# Side-chain replacements in a minibinder against a Eubacteriales phage protein

The target is a phage protein from Eubacteriales.

Target sequence: MEELEFIKNERLRLQETYLKEAKNIWTNFEGLEADKKHKKSYNEYRNKDYFLEGLQAKIEDILKDIDYYKGNK

Starting binder sequence: SSEELRRRIEAIREVAKKYPDDIIARLVLAAAKAVERLLETVEKGGYSKAAKEKIEDDVEFILDMLEEVLEEIEEES

Structure prediction before any mutation:
């Protein structure tokens, strides 16, 4: 299902972007400033990924049910 | 009902189309298309009433999620 692949690919892109951003923060900043920047970056990433994770899981649940009830009609 | 779910899908599409540069709005459109296709599959596939109802409950949960995130996008616009 191409829509599900689009969601999965965006989750990977978000993770890669976050990891790159986190590395940059800890390369260029220190101490409390770095900690604040990293927490903000992580929270922004996690909020978006949490939504996409839930969306992916529910679409996958429907696909499993379609297959299950097809075999048990 | 399946008719009500389809009306909600169309409304979701109309709102999401207002934000074509927002990646979350584009993902909302993809999800709406996915559940519309899954509803059609269930409707045409000869499934029991109980099976249809269970799948429609999961679709409704998805639509609740999509509507909520679109409200957040609109508040920020």
């Amino acid at each position: 299902m191409e829509e599900l692949e689009f969601i999965k690919n965006e989750r990977l892109r978000l993770q890669e972007t976050y990891l790159k951003e986190a590395k940059n923060i800890w390369t260029n900043f220190e101490g409390l400033e770095a900690d604040k920047k990293h927490k903000k970056s992580y929270n922004e990433y996690r909020n978006k990924d949490y939504f996409l994770e839930g969306l992916q899981a529910k679409i996958e649940d429907i696909l499993k049910d379609i297959d299950y009830y097809k075999g048990n009609k | 009902s399946s008719e009500e779910l389809r009306r909600r899908i169309e409304a979701i599409r109309e709102v999401a189309k207002k934000y074509p540069d927002d990646i979350i709005a584009r993902l909302v459109l993809a999800a709406a298309k996915a559940v519309e296709r899954l509803l059609e599959t269930v409707e045409k596939g000869g499934y029991s009433k109980a099976a249809k109802e269970k799948i429609e409950d999961d679709v409704e949960f998805i639509l609740d999620m999509l509507e909520e995130v679109l409200e957040e996008i609109e508040e920020e616009s």

All structures and binding effects described here are computational predictions, with no experimental measurement behind them.

## The central helical faces

The first variant combines the binder replacements I55L, D58Y and M65L, and its predicted binding falls far below that of the starting design. All three lie in helix 3. Originally, I55 rests against target D65 and I66, D58 forms a salt bridge with target K58, and M65 covers target F51, G54 and L55. The variant cannot be placed reliably on the target, so its contacts are unknown and no single replacement can be blamed. The starting design remains the incumbent, the best design so far.

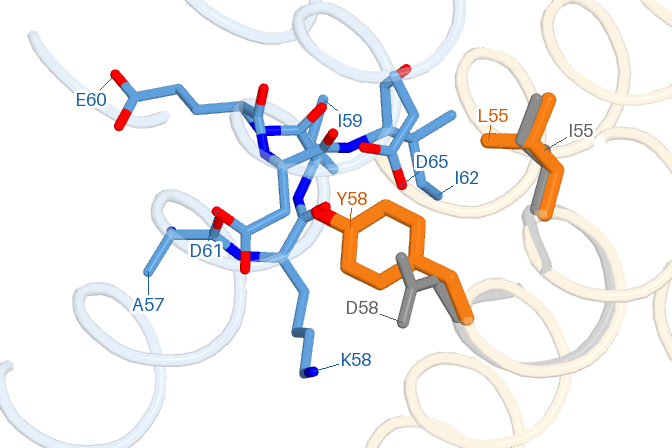
D58Y and I55L laid onto the earlier pose near target K58, D61, I62 and D65, with old side chains in gray, new ones in orange and target residues in blue. Dashes in these pictures mark polar contacts in a single prediction; the text counts only contacts that most of the models share.

A34F, in binder helix 2, is a predicted downgrade. Alanine touches target M1 and E3, and phenylalanine reaches further, to I59, I62 and L63. Meanwhile, binder K33 loses its salt bridge with target E3, and binder L38 leaves target M1. The rigid ring may fit only by unsettling its surroundings, so a broader contact need not be a better one.

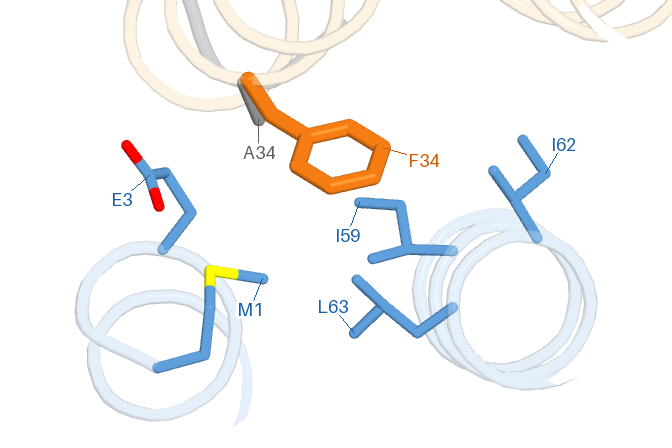
A34F with target M1, E3, I59, I62 and L63.

A31K is expected to finish far behind the incumbent. The binder's alanine, also in helix 2, lies against target L55, whereas the lysine variant has no dependable bound arrangement. A plausible inference is that this close, hydrophobic site has little room for a long side chain with a polar end.

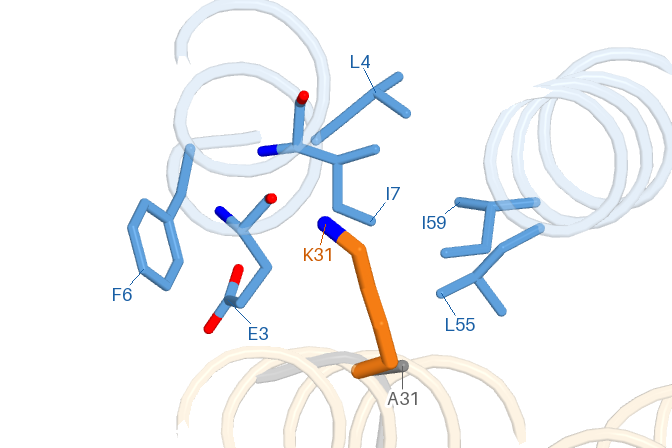
A31K laid onto the earlier pose near target I7, L55 and I59.

With D58K, the binder is predicted to hold the target better. Aspartate in helix 3 pairs with target K58 but also sits near the like-charged target D65. Lysine instead forms salt bridges with target D61 and D65, keeps the contact with target I62, and takes over from binder K54 as the partner of D65. The gain probably comes from turning a repulsion into an attraction at this acidic patch. D58K is carried forward.

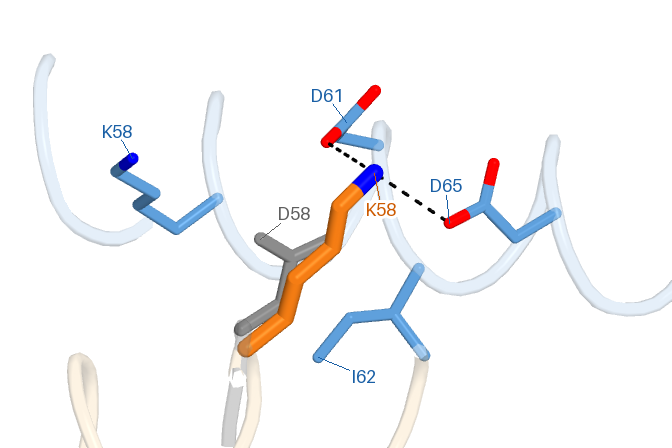
D58K with target K58, D61, I62 and D65.

Modelled binding after L38M moves neither up nor down. In helix 2, the binder's leucine meets target M1, I62, L63 and I66. Methionine keeps these and adds I59, but its extra reach brings no evident benefit, and leucine stays.

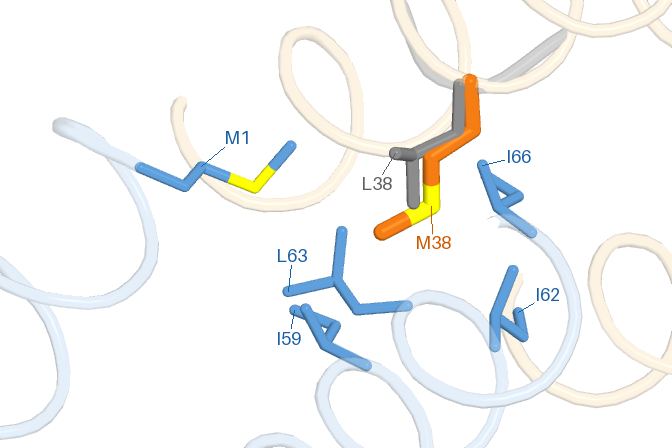
L38M with target M1, I59, I62, L63 and I66.

The combination of K17R, L27V and A34I counts as a predicted upgrade. Binder position 17, in helix 1, makes no lasting contact with either side chain. Valine at 27 gives up target F6 but retains I7, E10 and L52. Isoleucine at 34 adds target L4 and I59 to M1 and E3, and binder I24 now reaches target K48. Isoleucine may fill the hydrophobic space more comfortably than phenylalanine, although its contribution is not isolated. All three replacements enter the incumbent.

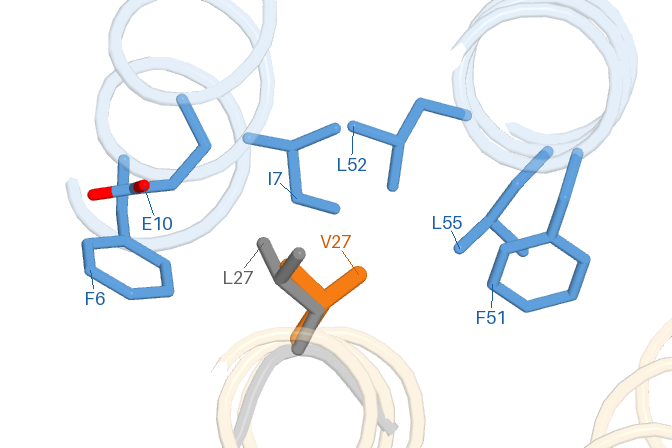
L27V with target F6, I7, E10, F51, L52 and L55.

L38A should come out level with this incumbent. The binder's leucine now contacts only target I62 and I66, which alanine merely grazes, and binder V42 also loses I66. Small gains elsewhere, including binder A30 against target I7, may compensate. As with methionine, side-chain size at 38 seems to matter little, and leucine is retained.

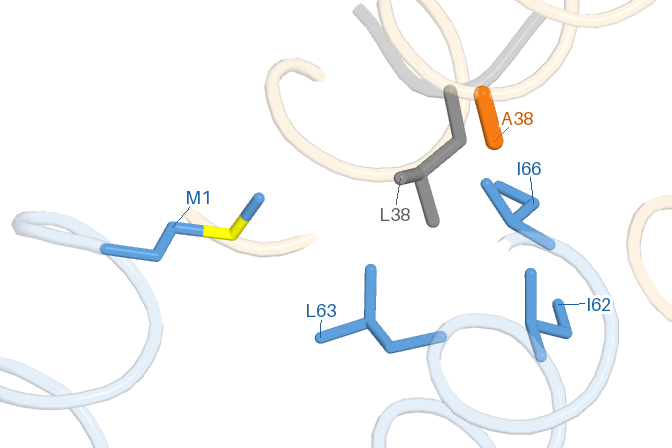
L38A with target M1, I62, L63 and I66.

## The rim and the adjoining core

The K54H variant binds about as well as the incumbent in the model. The binder's lysine, in helix 3, lies along target Y69 and hydrogen bonds to it. Histidine stays against that ring but hydrogen bonds to target D65, while binder Y47 loses its hold on target I66. The exchange appears even and is not adopted.

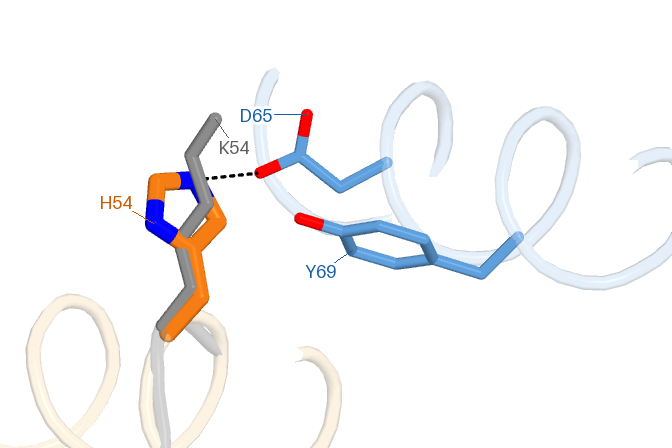
K54H with target D65 and Y69.

R37N leaves predicted binding essentially where it was. Arginine in binder helix 2 forms a salt bridge with target E3, and the shorter asparagine has no persistent partner. The bridge seems to contribute little, as is common for ion pairs that compete with water. Arginine stays.

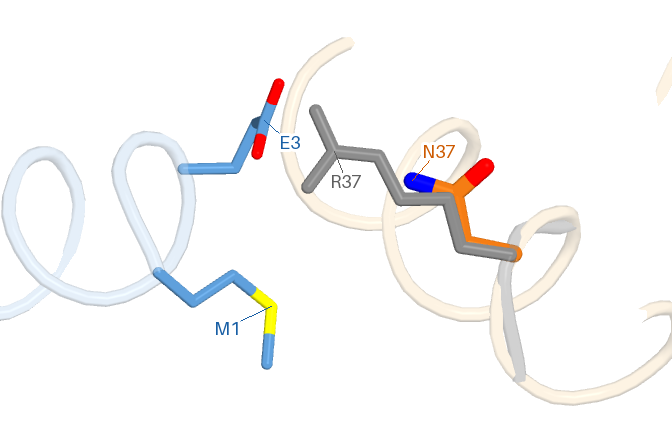
R37N with target M1 and E3.

Together, V35L, I62V and E76A amount to a neutral change in computed binding. Leucine at binder position 35 just reaches target I62, where valine had no steady contact. Shortening binder I62 trades its packing against target K58 and I59 for glancing contacts with target L55, K58 and I62. Position 76 stays out of the interface. Small effects could be cancelling, and none of the three is kept.

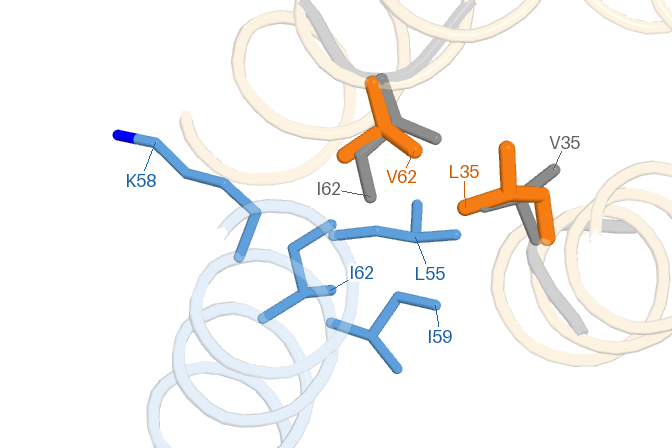
I62V and V35L with target L55, K58, I59 and I62.

A variant carrying A31Q, V59I and F61Y is expected to trail the incumbent. Binder position 59 still only brushes target I62, and position 61 still lies against target K58. Glutamine at 31 adds target I7 to L55, but binder V27 loses I7, and binder A30 and K33 lose target E3. Crowding by glutamine would be consistent with the A31K result, though the other two replacements cannot be excluded as causes.

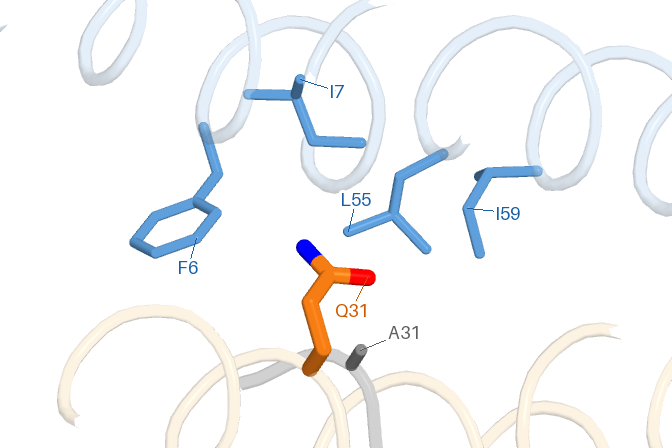
A31Q with target F6, I7, L55 and I59.

With I23L, predicted binding is about the same. Isoleucine in binder helix 2 rests against target E10, while leucine makes only light contact with E10, L14 and L52. Neither hydrocarbon side chain can hydrogen bond to the glutamate, which may be why the choice matters little. The incumbent stands.

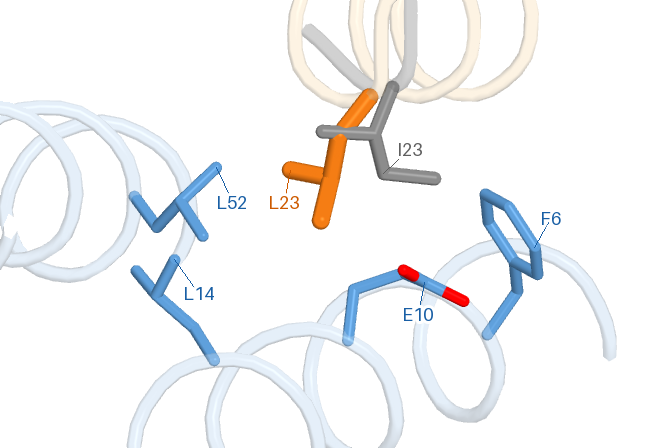
I23L with target F6, E10, L14 and L52.

The model shows no real shift in binding after K54V. The binder loses lysine's hydrogen bond and close packing with target Y69, and valine only skims Y69 and D65. Taken with K54H, this suggests a permissive position, and lysine is left in place.

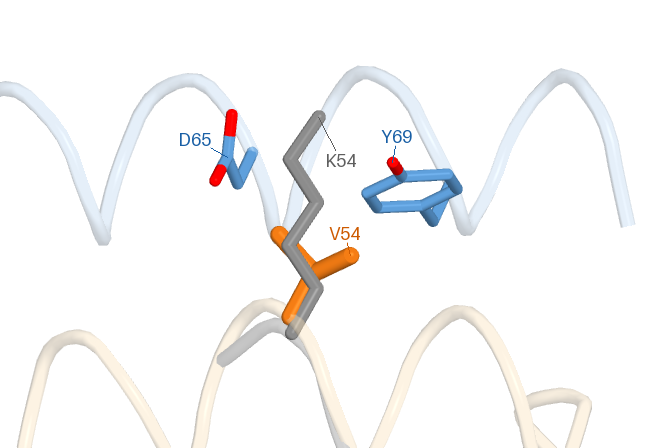
K54V with target D65 and Y69.

Y47F is likewise predicted to be neutral. This tyrosine, in the loop between binder helices 2 and 3, hydrogen bonds to the backbone of target I66 and contacts I66, Y69 and K70. Phenylalanine retains only Y69 and K70, and binder I55 leaves target D65 and I66. The hydroxyl appears dispensable, perhaps because the ring supplies the useful contact. Tyrosine stays.

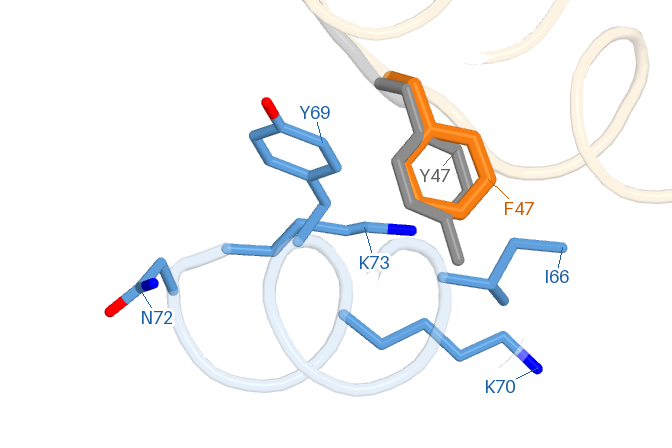
Y47F with target I66, Y69, K70, N72 and K73.

F61G should bind on a par with the incumbent, according to the model. Removing this ring from binder helix 3 ends its contact with target K58, which binder M65 then picks up. That may explain the tolerance, although glycine generally makes helices less stable. The replacement is not carried forward.

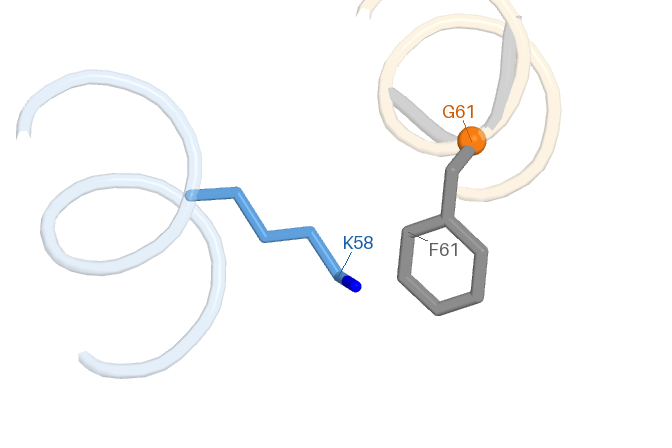
F61G with target K58.

## Around the target's acidic side chains

The binder replacement K58H gives weaker predicted binding. Histidine keeps the contact with target I62 and hydrogen bonds to target D65, but the salt bridges to D61 and D65 disappear. Binder Y47 and K54 lose hydrogen bonds as well, though Y47F loses the same ones without penalty. The likelier cause is that histidine, shorter and mostly uncharged, cannot complement the acidic pair. This agrees with lysine's advantage over aspartate, and lysine is retained.

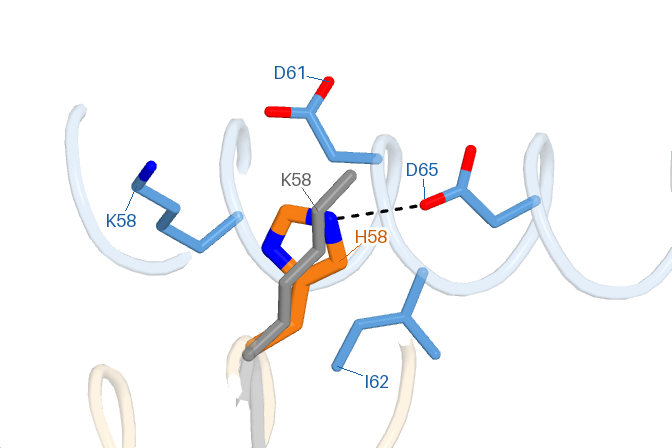
K58H with target K58, D61, I62 and D65.

After R37Y, computed binding holds steady. The binder's tyrosine lies against target M1 instead of pairing with target E3, and binder K33 also loses its salt bridge with E3. Like R37N, this suggests that charge pairing at E3 is of little importance. The incumbent is unchanged.

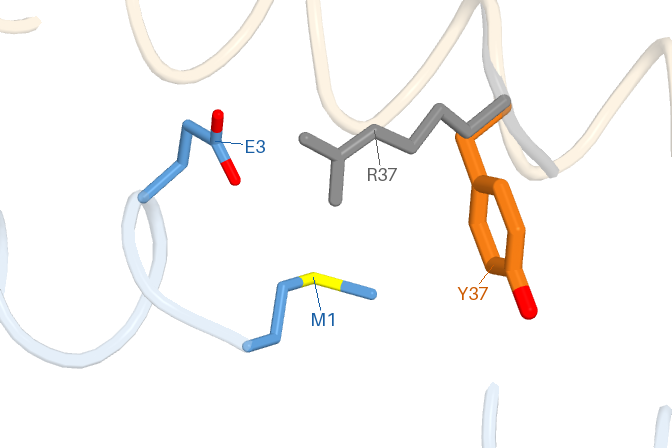
R37Y with target M1 and E3.

I23Q registers as an upgrade in predicted binding. Where the binder's isoleucine simply touches target E10, glutamine hydrogen bonds to both its side chain and its backbone. Binder I24 also gains target L52, but it does so in the neutral I23L variant too. The benefit therefore probably comes from giving E10 a polar partner. I23Q joins the incumbent.

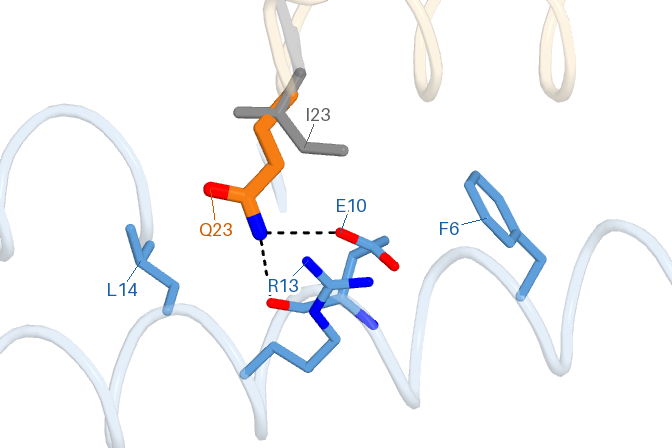
I23Q with target F6, E10, R13 and L14.

Made again alongside Q23, R37Y is expected to come out even with the incumbent. The binder once more trades a salt bridge with target E3 for contact with target M1. Binder G45 gains a backbone hydrogen bond to target K73, and binder K58 lies less closely against target D61, with no net effect. Arginine is kept.

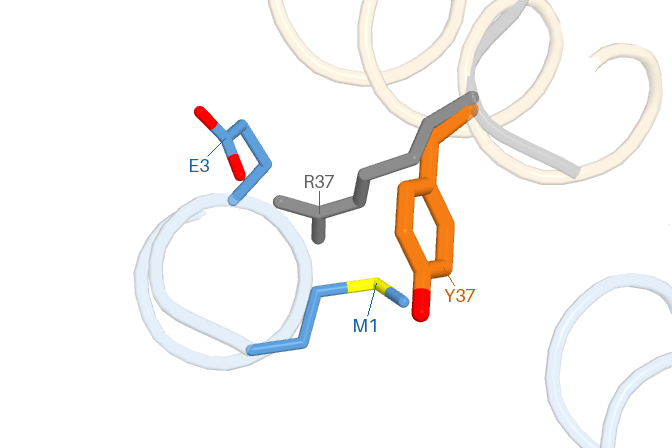
R37Y with target M1 and E3.

## What the target wants from a binder

The best design overall carries K17R, I23Q, L27V, A34I and D58K. Its interface is modelled with confidence, and it is predicted to bind far better than the starting design.

Final binder sequence: SSEELRRRIEAIREVARKYPDDQIARVVLAAAKIVERLLETVEKGGYSKAAKEKIEDKVEFILDMLEEVLEEIEEES

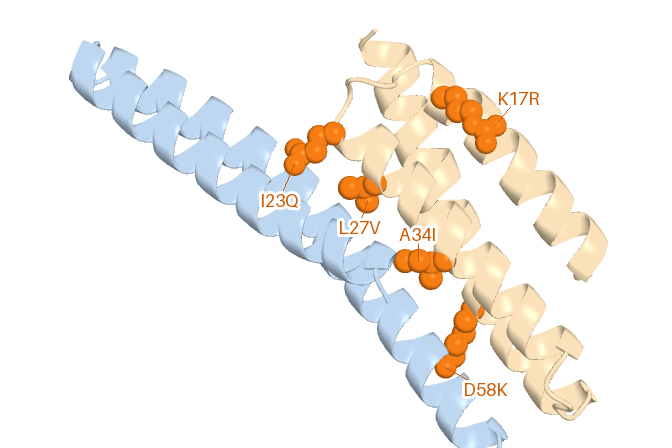
The whole final complex, with the target in pale blue, the binder in pale orange and side chains that differ from the start as orange spheres.

The predictions favor a hydrophobic face on binder helices 2 and 3. Binder I24, V27, A31, I34, I62, M65, L66 and V69 together cover target L4, I7, F51, L52, L55 and I59, although most of these positions are not varied alone. Alanine is preferred at 31. Valine at 27 and isoleucine at 34 are supported only as part of a joint change.

The clearest single gains are polar. Binder position 58 favors a long, positive side chain that reaches target D61 and D65, and position 23 favors glutamine, with its hydrogen bonds to target E10. Binder positions 37, 38, 54 and 61 tolerate the alternatives tried, and 47 accepts either tyrosine or phenylalanine.

The predictions argue against long polar or charged side chains at binder position 31, phenylalanine at 34, aspartate or histidine at 58, and the combination of I55L, D58Y and M65L.